The target is a DUF4219 domain-containing protein from Liliopsida.

Target sequence: MSGGKGDGAEVSGVKEGATVIQRIVREVGGGTAFPLLTKTNYSDWALLMRVKLKARGLWDAVDKGGADPQEDMMALDALVSAVPPEMVATVADKRSAKEAWDAIATMRVGDDRVKKAAAQQLRSQFDRAMFVEGESVEDFALRLNGMVTTLATLGEKVEEHTVVEKILRCVPPRLKQITLAISTLLDVQSLTVANLMGRLKTAEDAFEEPPSLLQ

Starting minibinder: SLSPETIEEIRRAAERALAELADILRAAIREVEENGGDDDEINELILIYYRFDRGMSYFLARLEAENAQ

Predicted structure:
Amino acid sequence: MSGGKGDGAEVSGVKEGATVIQRIVREVGGGTAFPLLTKTNYSDWALLMRVKLKARGLWDAVDKGGADPQEDMMALDALVSAVPPEMVATVADKRSAKEAWDAIATMRVGDDRVKKAAAQQLRSQFDRAMFVEGESVEDFALRLNGMVTTLATLGEKVEEHTVVEKILRCVPPRLKQITLAISTLLDVQSLTVANLMGRLKTAEDAFEEPPSLLQ
Amino acid sequence: SLSPETIEEIRRAAERALAELADILRAAIREVEENGGDDDEINELILIYYRFDRGMSYFLARLEAENAQ
């Protein structure tokens, strides 16, 4: 029983495709093609581009200039391939890969400063954050974690013990004694936010108000 | 009514007792952690310290309020 029609080239391609896929995966896996520049990744993009251009013998054309015309064109092509569509015309219009590189740096140094300024503002907001009236421990922790997640996307990592210490410092009066007990008995540096939230929520639910001495 | 001297003596004794209790409870918590780290057991140990501290604080504050009369 012979097979279906129209499969000859595709059957050959499938077997060659497995070999080609393995070759392509190795080339891409051993070094992704050029990274794509965004408004927020210039520092990381530039570092990786330098490595990739060095691996191809093209970094001197970008860094120092004065390369032979073929090397310069190859470096410029790499840069054009690594920028977003709105920058392609500007980058391709430069007389050399060095000029293209310098133009990219000029256009993106300001964006890096904006990212750093946004991180600084959000970190200040984190430092000033306080429990809002009626806010549960869980809701406060979620609000802080939202800031931490956003700070991470801006390149600033907030350590988990910093968040734990923030929560312990900020709890309302009804939870001050339980946070004292936690701080006295546990190593705060090794405490997770999830663990702390569980302990405080148990205290909130079971011992919401100690007897008042003002009564 | 108790003299301010007596109230202060009770306060110092309670503080010493809390310090000793904290040492014992830290050791107990480490033991629970070594034996599988049951969070409910750890919470009960924390609550022992909390309840003792709260009880002594409440008692001492009441005595001080009565003596301010």

All structures here are computed, so every effect on binding is a prediction rather than a measurement.

What does N43D + Y50L do to the starting design? It ranks higher, and both mutations, on the binder's second helix, carry forward. Binder N43 hydrogen-bonds to target R199, whereas the negatively charged D43 forms a salt bridge with it and also touches T202 (residues with three-digit numbers are always the target's, the rest the binder's). L50 keeps the tyrosine's contacts with Q177, I178 and F207 and adds A181. Either charge pairing or a neater hydrophobic fit could explain the gain.

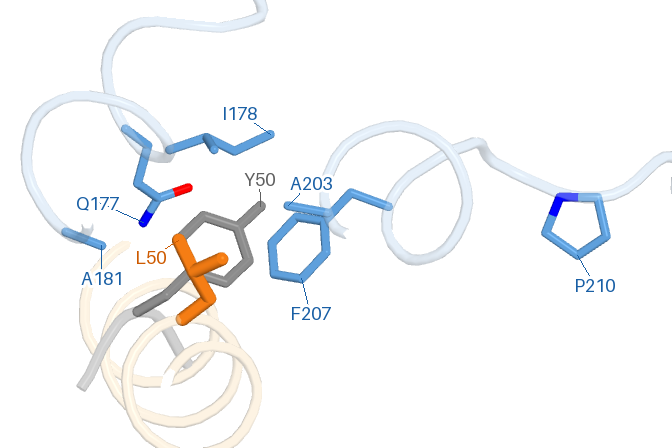
Y50L near target Q177, I178, A181 and F207, with the old side chain gray, the new one orange and target residues blue. Throughout, dashed lines are the polar contacts of just the one model drawn; the discussion ignores those that don't recur across predictions.

How does D43N + L50W fare at the same positions? It ranks far lower than the best design so far. The salt bridge to R199 reverts to a hydrogen bond, and tryptophan loses the A181 contact. Nearby, I42 lets go of R199 and D53 loses its hydrogen bond to Q177. Weaker electrostatics and an oversized ring may both contribute.

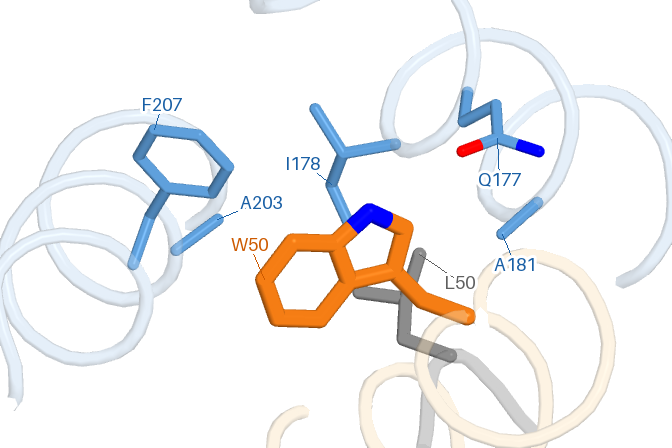
L50W beside target Q177, I178, A181 and F207.

What about leucines on the second helix, D43L + I46L? The pair is predicted to diminish binding sharply. L43 rests against T202 and A203 but cannot pair with the charge of R199. Where I46 sits on L185 and L186, L46 keeps L185 and trades L186 for I178, A181 and I182. The new hydrophobic contacts apparently do not repay what is lost.

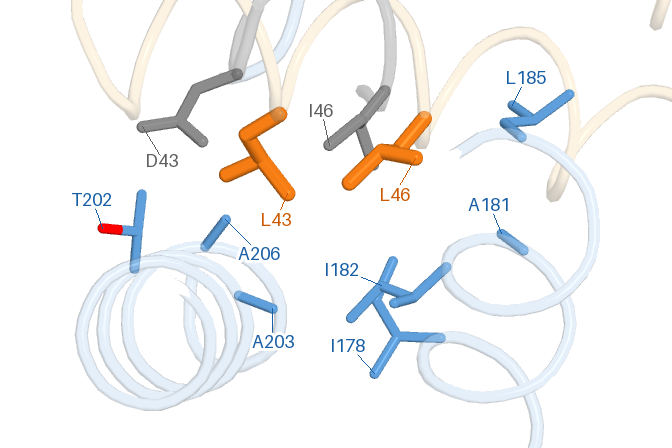
I46L and D43L with target I178, A181, I182, L185, T202 and A203.

Where does R26L + I46R land? Far lower, with no reliable bound structure to inspect. In the best design so far, R26 on the first helix hydrogen-bonds to the backbone of T184, which a leucine side chain cannot do. Arginine at position 46 would also bring a charge against the hydrophobic L185 and L186. Either is a plausible cause.

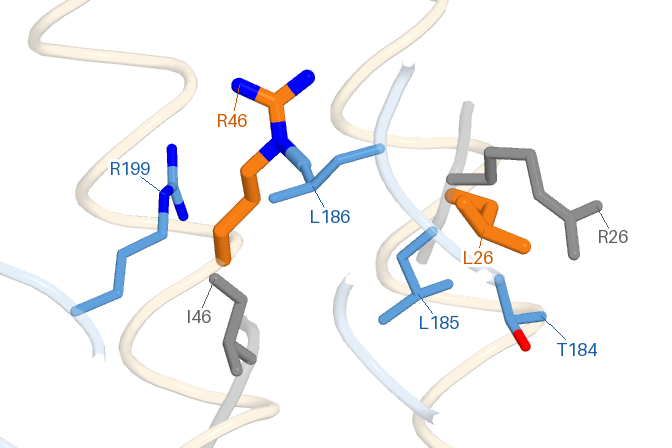
I46R and R26L with target T184, L185, L186 and R199.

How does the second helix take D43Y + S57N? Predicted binding is greatly diminished, and the binder's placement becomes uncertain. S57 only grazes Q177 beforehand, so suspicion falls on replacing the salt bridge between D43 and R199 with a bulky, neutral ring, although this round cannot separate the mutations.

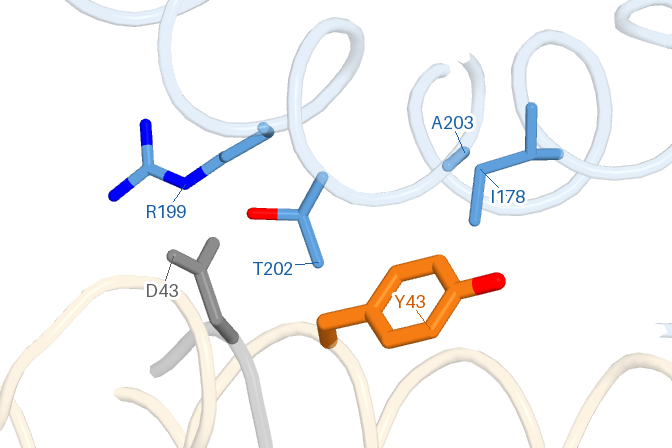
D43Y near target I178, R199, T202 and A203.

What comes of L47M + D53A, also on the second helix? It ranks about level and is not kept. Methionine extends the leucine's contact with A206 to A203 and F207, while alanine gives up the hydrogen bond from D53 to Q177. The effects may cancel, or both may be small.

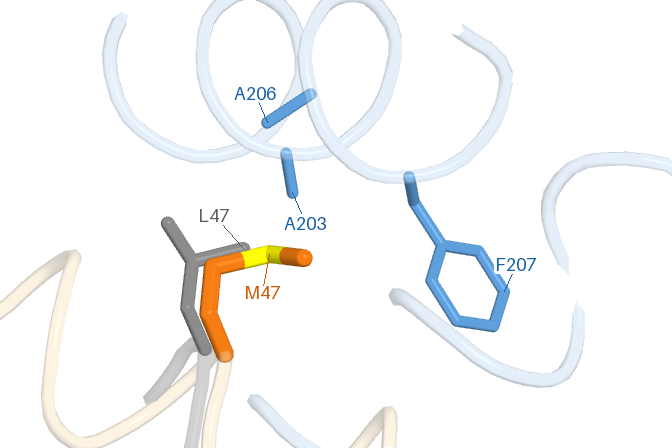
L47M beside target A203, A206 and F207.

And D39L + I42V, near the start of that helix? This design ranks far lower. D39 makes a salt bridge and a backbone hydrogen bond with R199, while L39 hardly reaches it. V42 still leans on R199 as isoleucine does, so the missing charge pair is the likelier explanation.

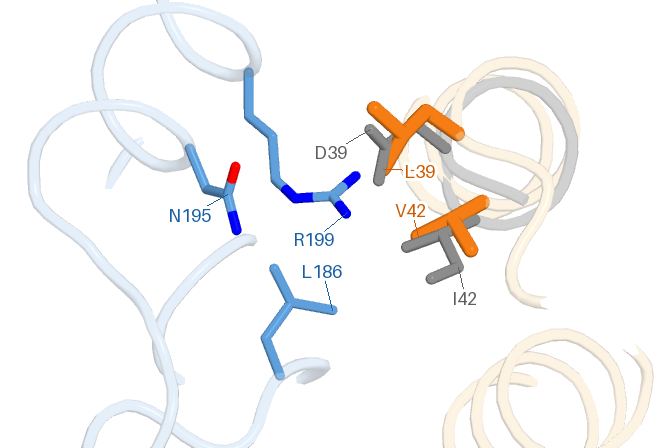
I42V and D39L with target L186, N195 and R199.

What happens with one mutation on each helix, L25Y + L50K? It is predicted to diminish binding. Y25 makes fuller contact with L185, but K50 loses F207, L47 loses A206, and D53 no longer hydrogen-bonds to Q177. A charged lysine is probably a poor match for the hydrophobic surface around I178 and F207.

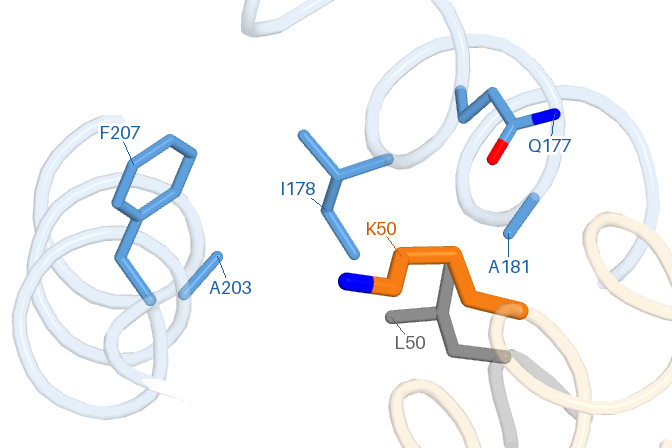
L50K near target Q177, I178, A181 and F207.

How does Y49Q + D53E compare? It ranks lower. On the second helix, Y49 lies across A181, T184 and L185, of which glutamine retains only L185. E53 keeps the aspartate's charge but loses its hydrogen bond to Q177. Since D53A gives up that bond in a round with no net change, reduced coverage at position 49 may matter more.

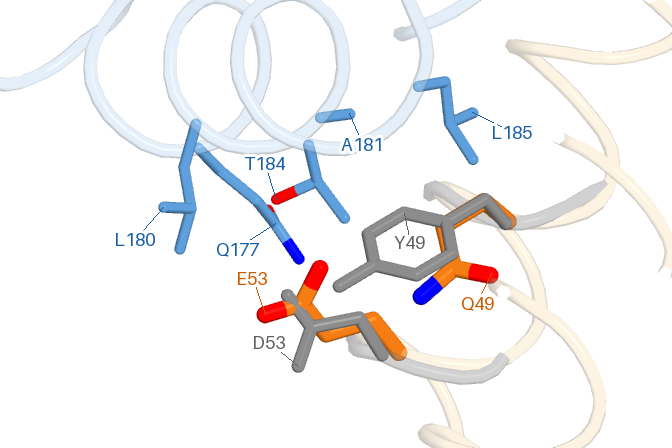
Y49Q and D53E with target Q177, L180, A181, T184 and L185.

What if the same positions become Y49L + D53I? This pair is predicted to boost binding and joins the best design so far. L49 preserves the tyrosine's contacts with A181, T184 and L185. I53 exchanges a hydrogen bond for packing against Q177, L180 and A181, and L25 settles onto L185. Together with the previous round, this suggests that this stretch of target helix prefers nonpolar partners.

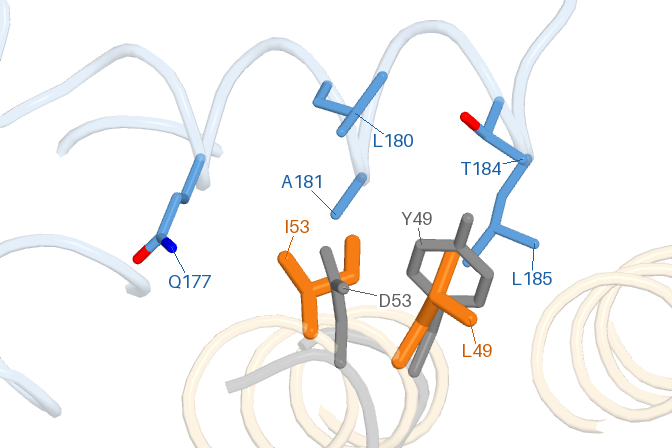
Y49L and D53I with target Q177, L180, A181, T184 and L185.

What does I42Q + I46Y do to this updated design? It ranks far lower and yields no trustworthy binding arrangement. The original isoleucines contact R199 (I42) and L185 and L186 (I46). Tyrosine may be too large for the spot beside those leucines, and glutamine makes position 42 more polar, but there are no dependable new contacts to check either idea against.

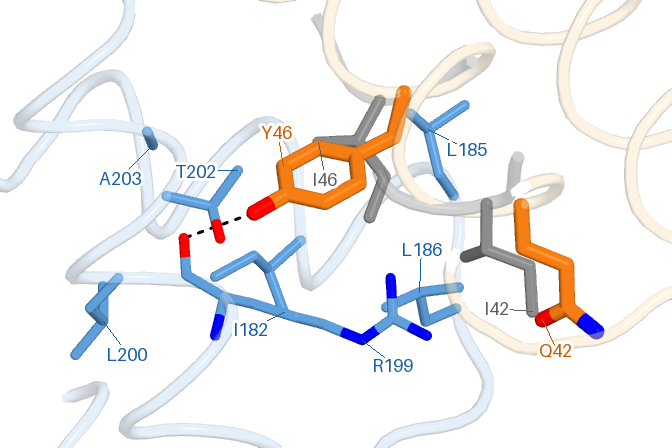
I46Y and I42Q with target I182, L185, L186 and R199.

How about D39V + L49A? The prediction is strongly diminished binding. Valine cannot form the salt bridge and scarcely meets R199, echoing D39L. Alanine still reaches L185 but falls short of A181 and T184. Separate parts of the interface thin out together, so both may share the cost.

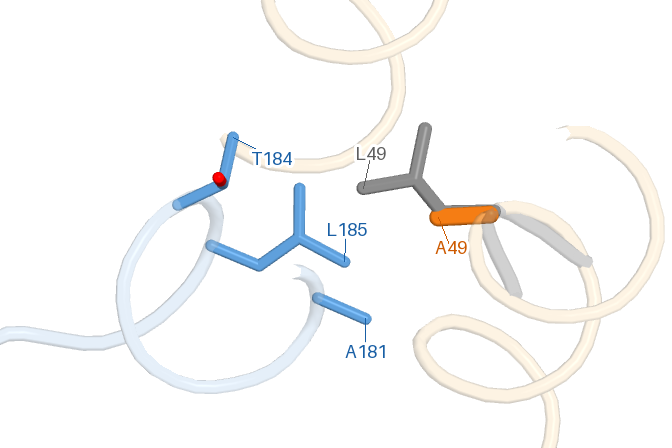
L49A beside target A181, T184 and L185.

Where does D39Q + L50A rank? About even, so the best design so far stands. Unlike leucine or valine, Q39 holds on to R199 through a hydrogen bond, suggesting that a polar partner can suffice here. A50 still contacts Q177, I178 and F207. Its neighbors adjust, perhaps compensating: I46 gains I182 and R51 hydrogen-bonds to the backbone of A206, while I42, L47 and I53 shed some packing.

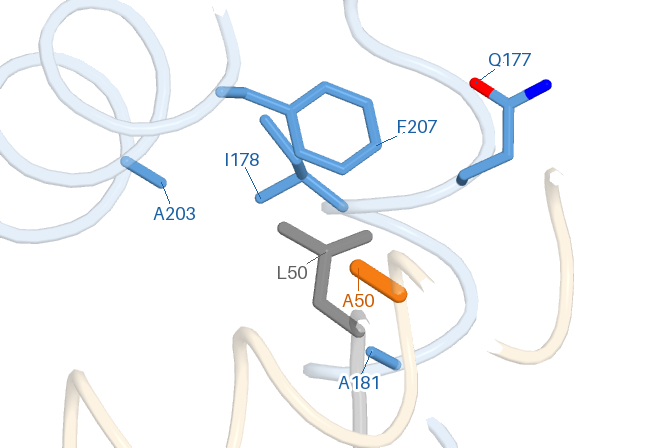
L50A near target Q177, I178, A181 and F207.

What follows from L25V + R26E on the first helix? A far lower ranking. V25 maintains contact with L185, but E26 loses the arginine's hydrogen bond to the T184 backbone and only brushes T184 and L185. Glutamate cannot donate a hydrogen bond to a backbone carbonyl as arginine can, which may explain much of the drop. L49 also slips off T184, and I53 off L180.

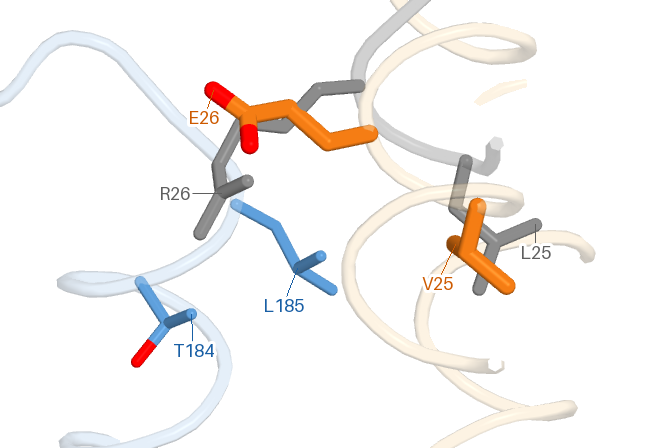
R26E and L25V with target T184 and L185.

How does L49A + R54F play out? It is predicted to diminish binding. Farther along the second helix, F54 keeps the arginine's contact with F207 and adds Q177 and P211. A49, however, leaves A181 and T184 and only skims L185. Both rounds containing L49A rank lower, hinting that this position needs more bulk, though neither tests it alone.

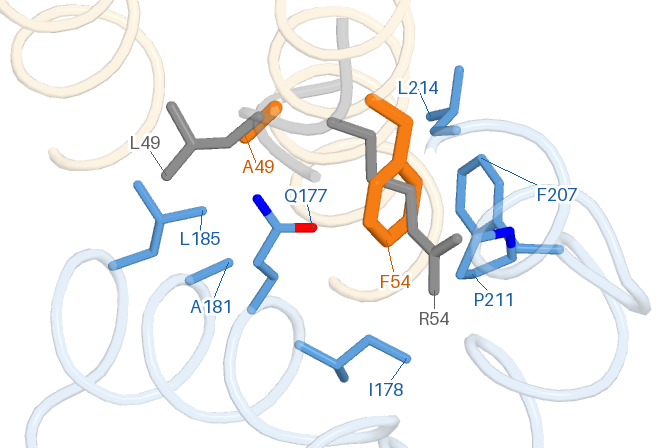
R54F and L49A with target Q177, A181, L185, F207 and P211.

What is the effect of L25F + D43E? The design ranks far lower. E43 retains the salt bridge to R199 but lacks the hydrogen bond that D43 makes to T202 in the best design so far. F25 makes only glancing contact with L185, and L49 loses A181 and T184. The larger side chains may disturb the fit even though the charge is preserved.

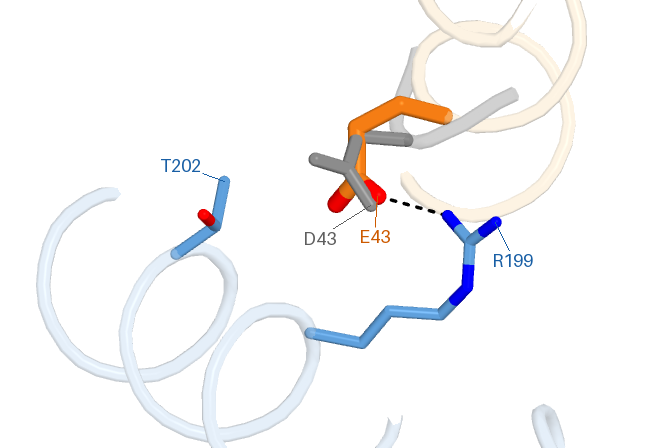
D43E beside target R199 and T202.

And E20R + D38S, in the first helix and the loop that follows it? This pair ranks higher and carries forward. Neither position touches the target consistently, before or after, so contacts do not explain the result. An effect on overall charge or on the binder's own fold is possible, but speculative.

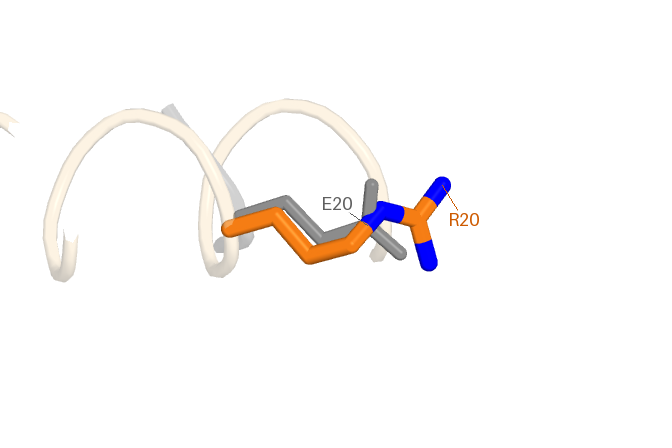
E20R on the binder, with no target residue near enough to draw.

What does I29Y + I46Q bring? It is predicted to diminish binding greatly, and no convincing complex emerges. I29 and I46 approach L185 and L186 from the first and second helices, forming a hydrophobic cluster. A large ring on one side and a polar amide on the other would plausibly disrupt it.

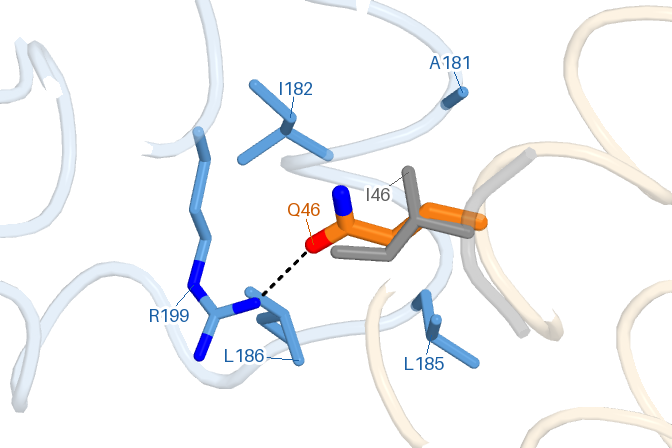
I46Q with target A181, I182, L185, L186 and R199.

The best design overall carries E20R + D38S + N43D + Y49L + Y50L + D53I. It ranks far higher than the start, and its interface is predicted with confidence.

Final sequence: SLSPETIEEIRRAAERALARLADILRAAIREVEENGGSDDEIDELILILLRFIRGMSYFLARLEAENAQ

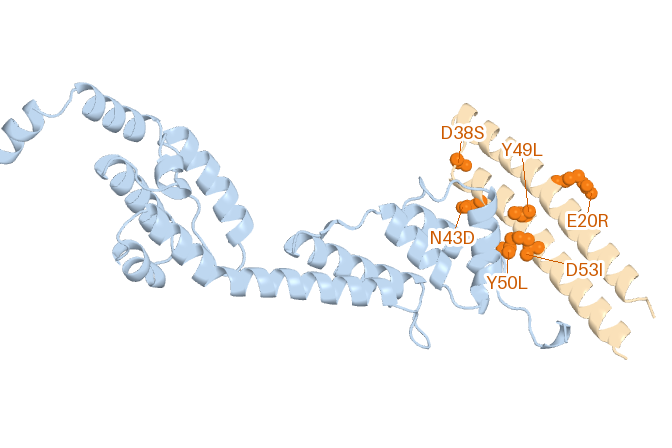
The final complex, with the target pale blue, the binder pale orange and side chains that differ from the start as orange spheres.

So what does this target want from a binder? Mutations come in pairs throughout, so preferences at single positions are inferences, but the predictions favor an aliphatic face with a few polar anchors. Binder L25 meets target L185, while I29 and I46 cover both L185 and L186. Isoleucine looks especially valuable at position 46, where every design with leucine, arginine, tyrosine or glutamine ranks far lower. Leucine at 49 and isoleucine at 53 extend the face along the target helix from Q177 to L185. Position 50 suits leucine, and appears to tolerate alanine, against I178 and F207.

For the anchors, the predictions favor arginine at 26 to reach the target's T184 backbone, aspartate at 43 to pair with R199, and aspartate or possibly glutamine at 39 to engage that same arginine. They disfavor designs with hydrophobic residues at 39 or 43, leucine or glutamate at 26, alanine or glutamine at 49, and tryptophan or lysine at 50. Even conservative swaps such as I46L and D43E appear in far lower-ranking designs, so shape seems to matter alongside chemistry.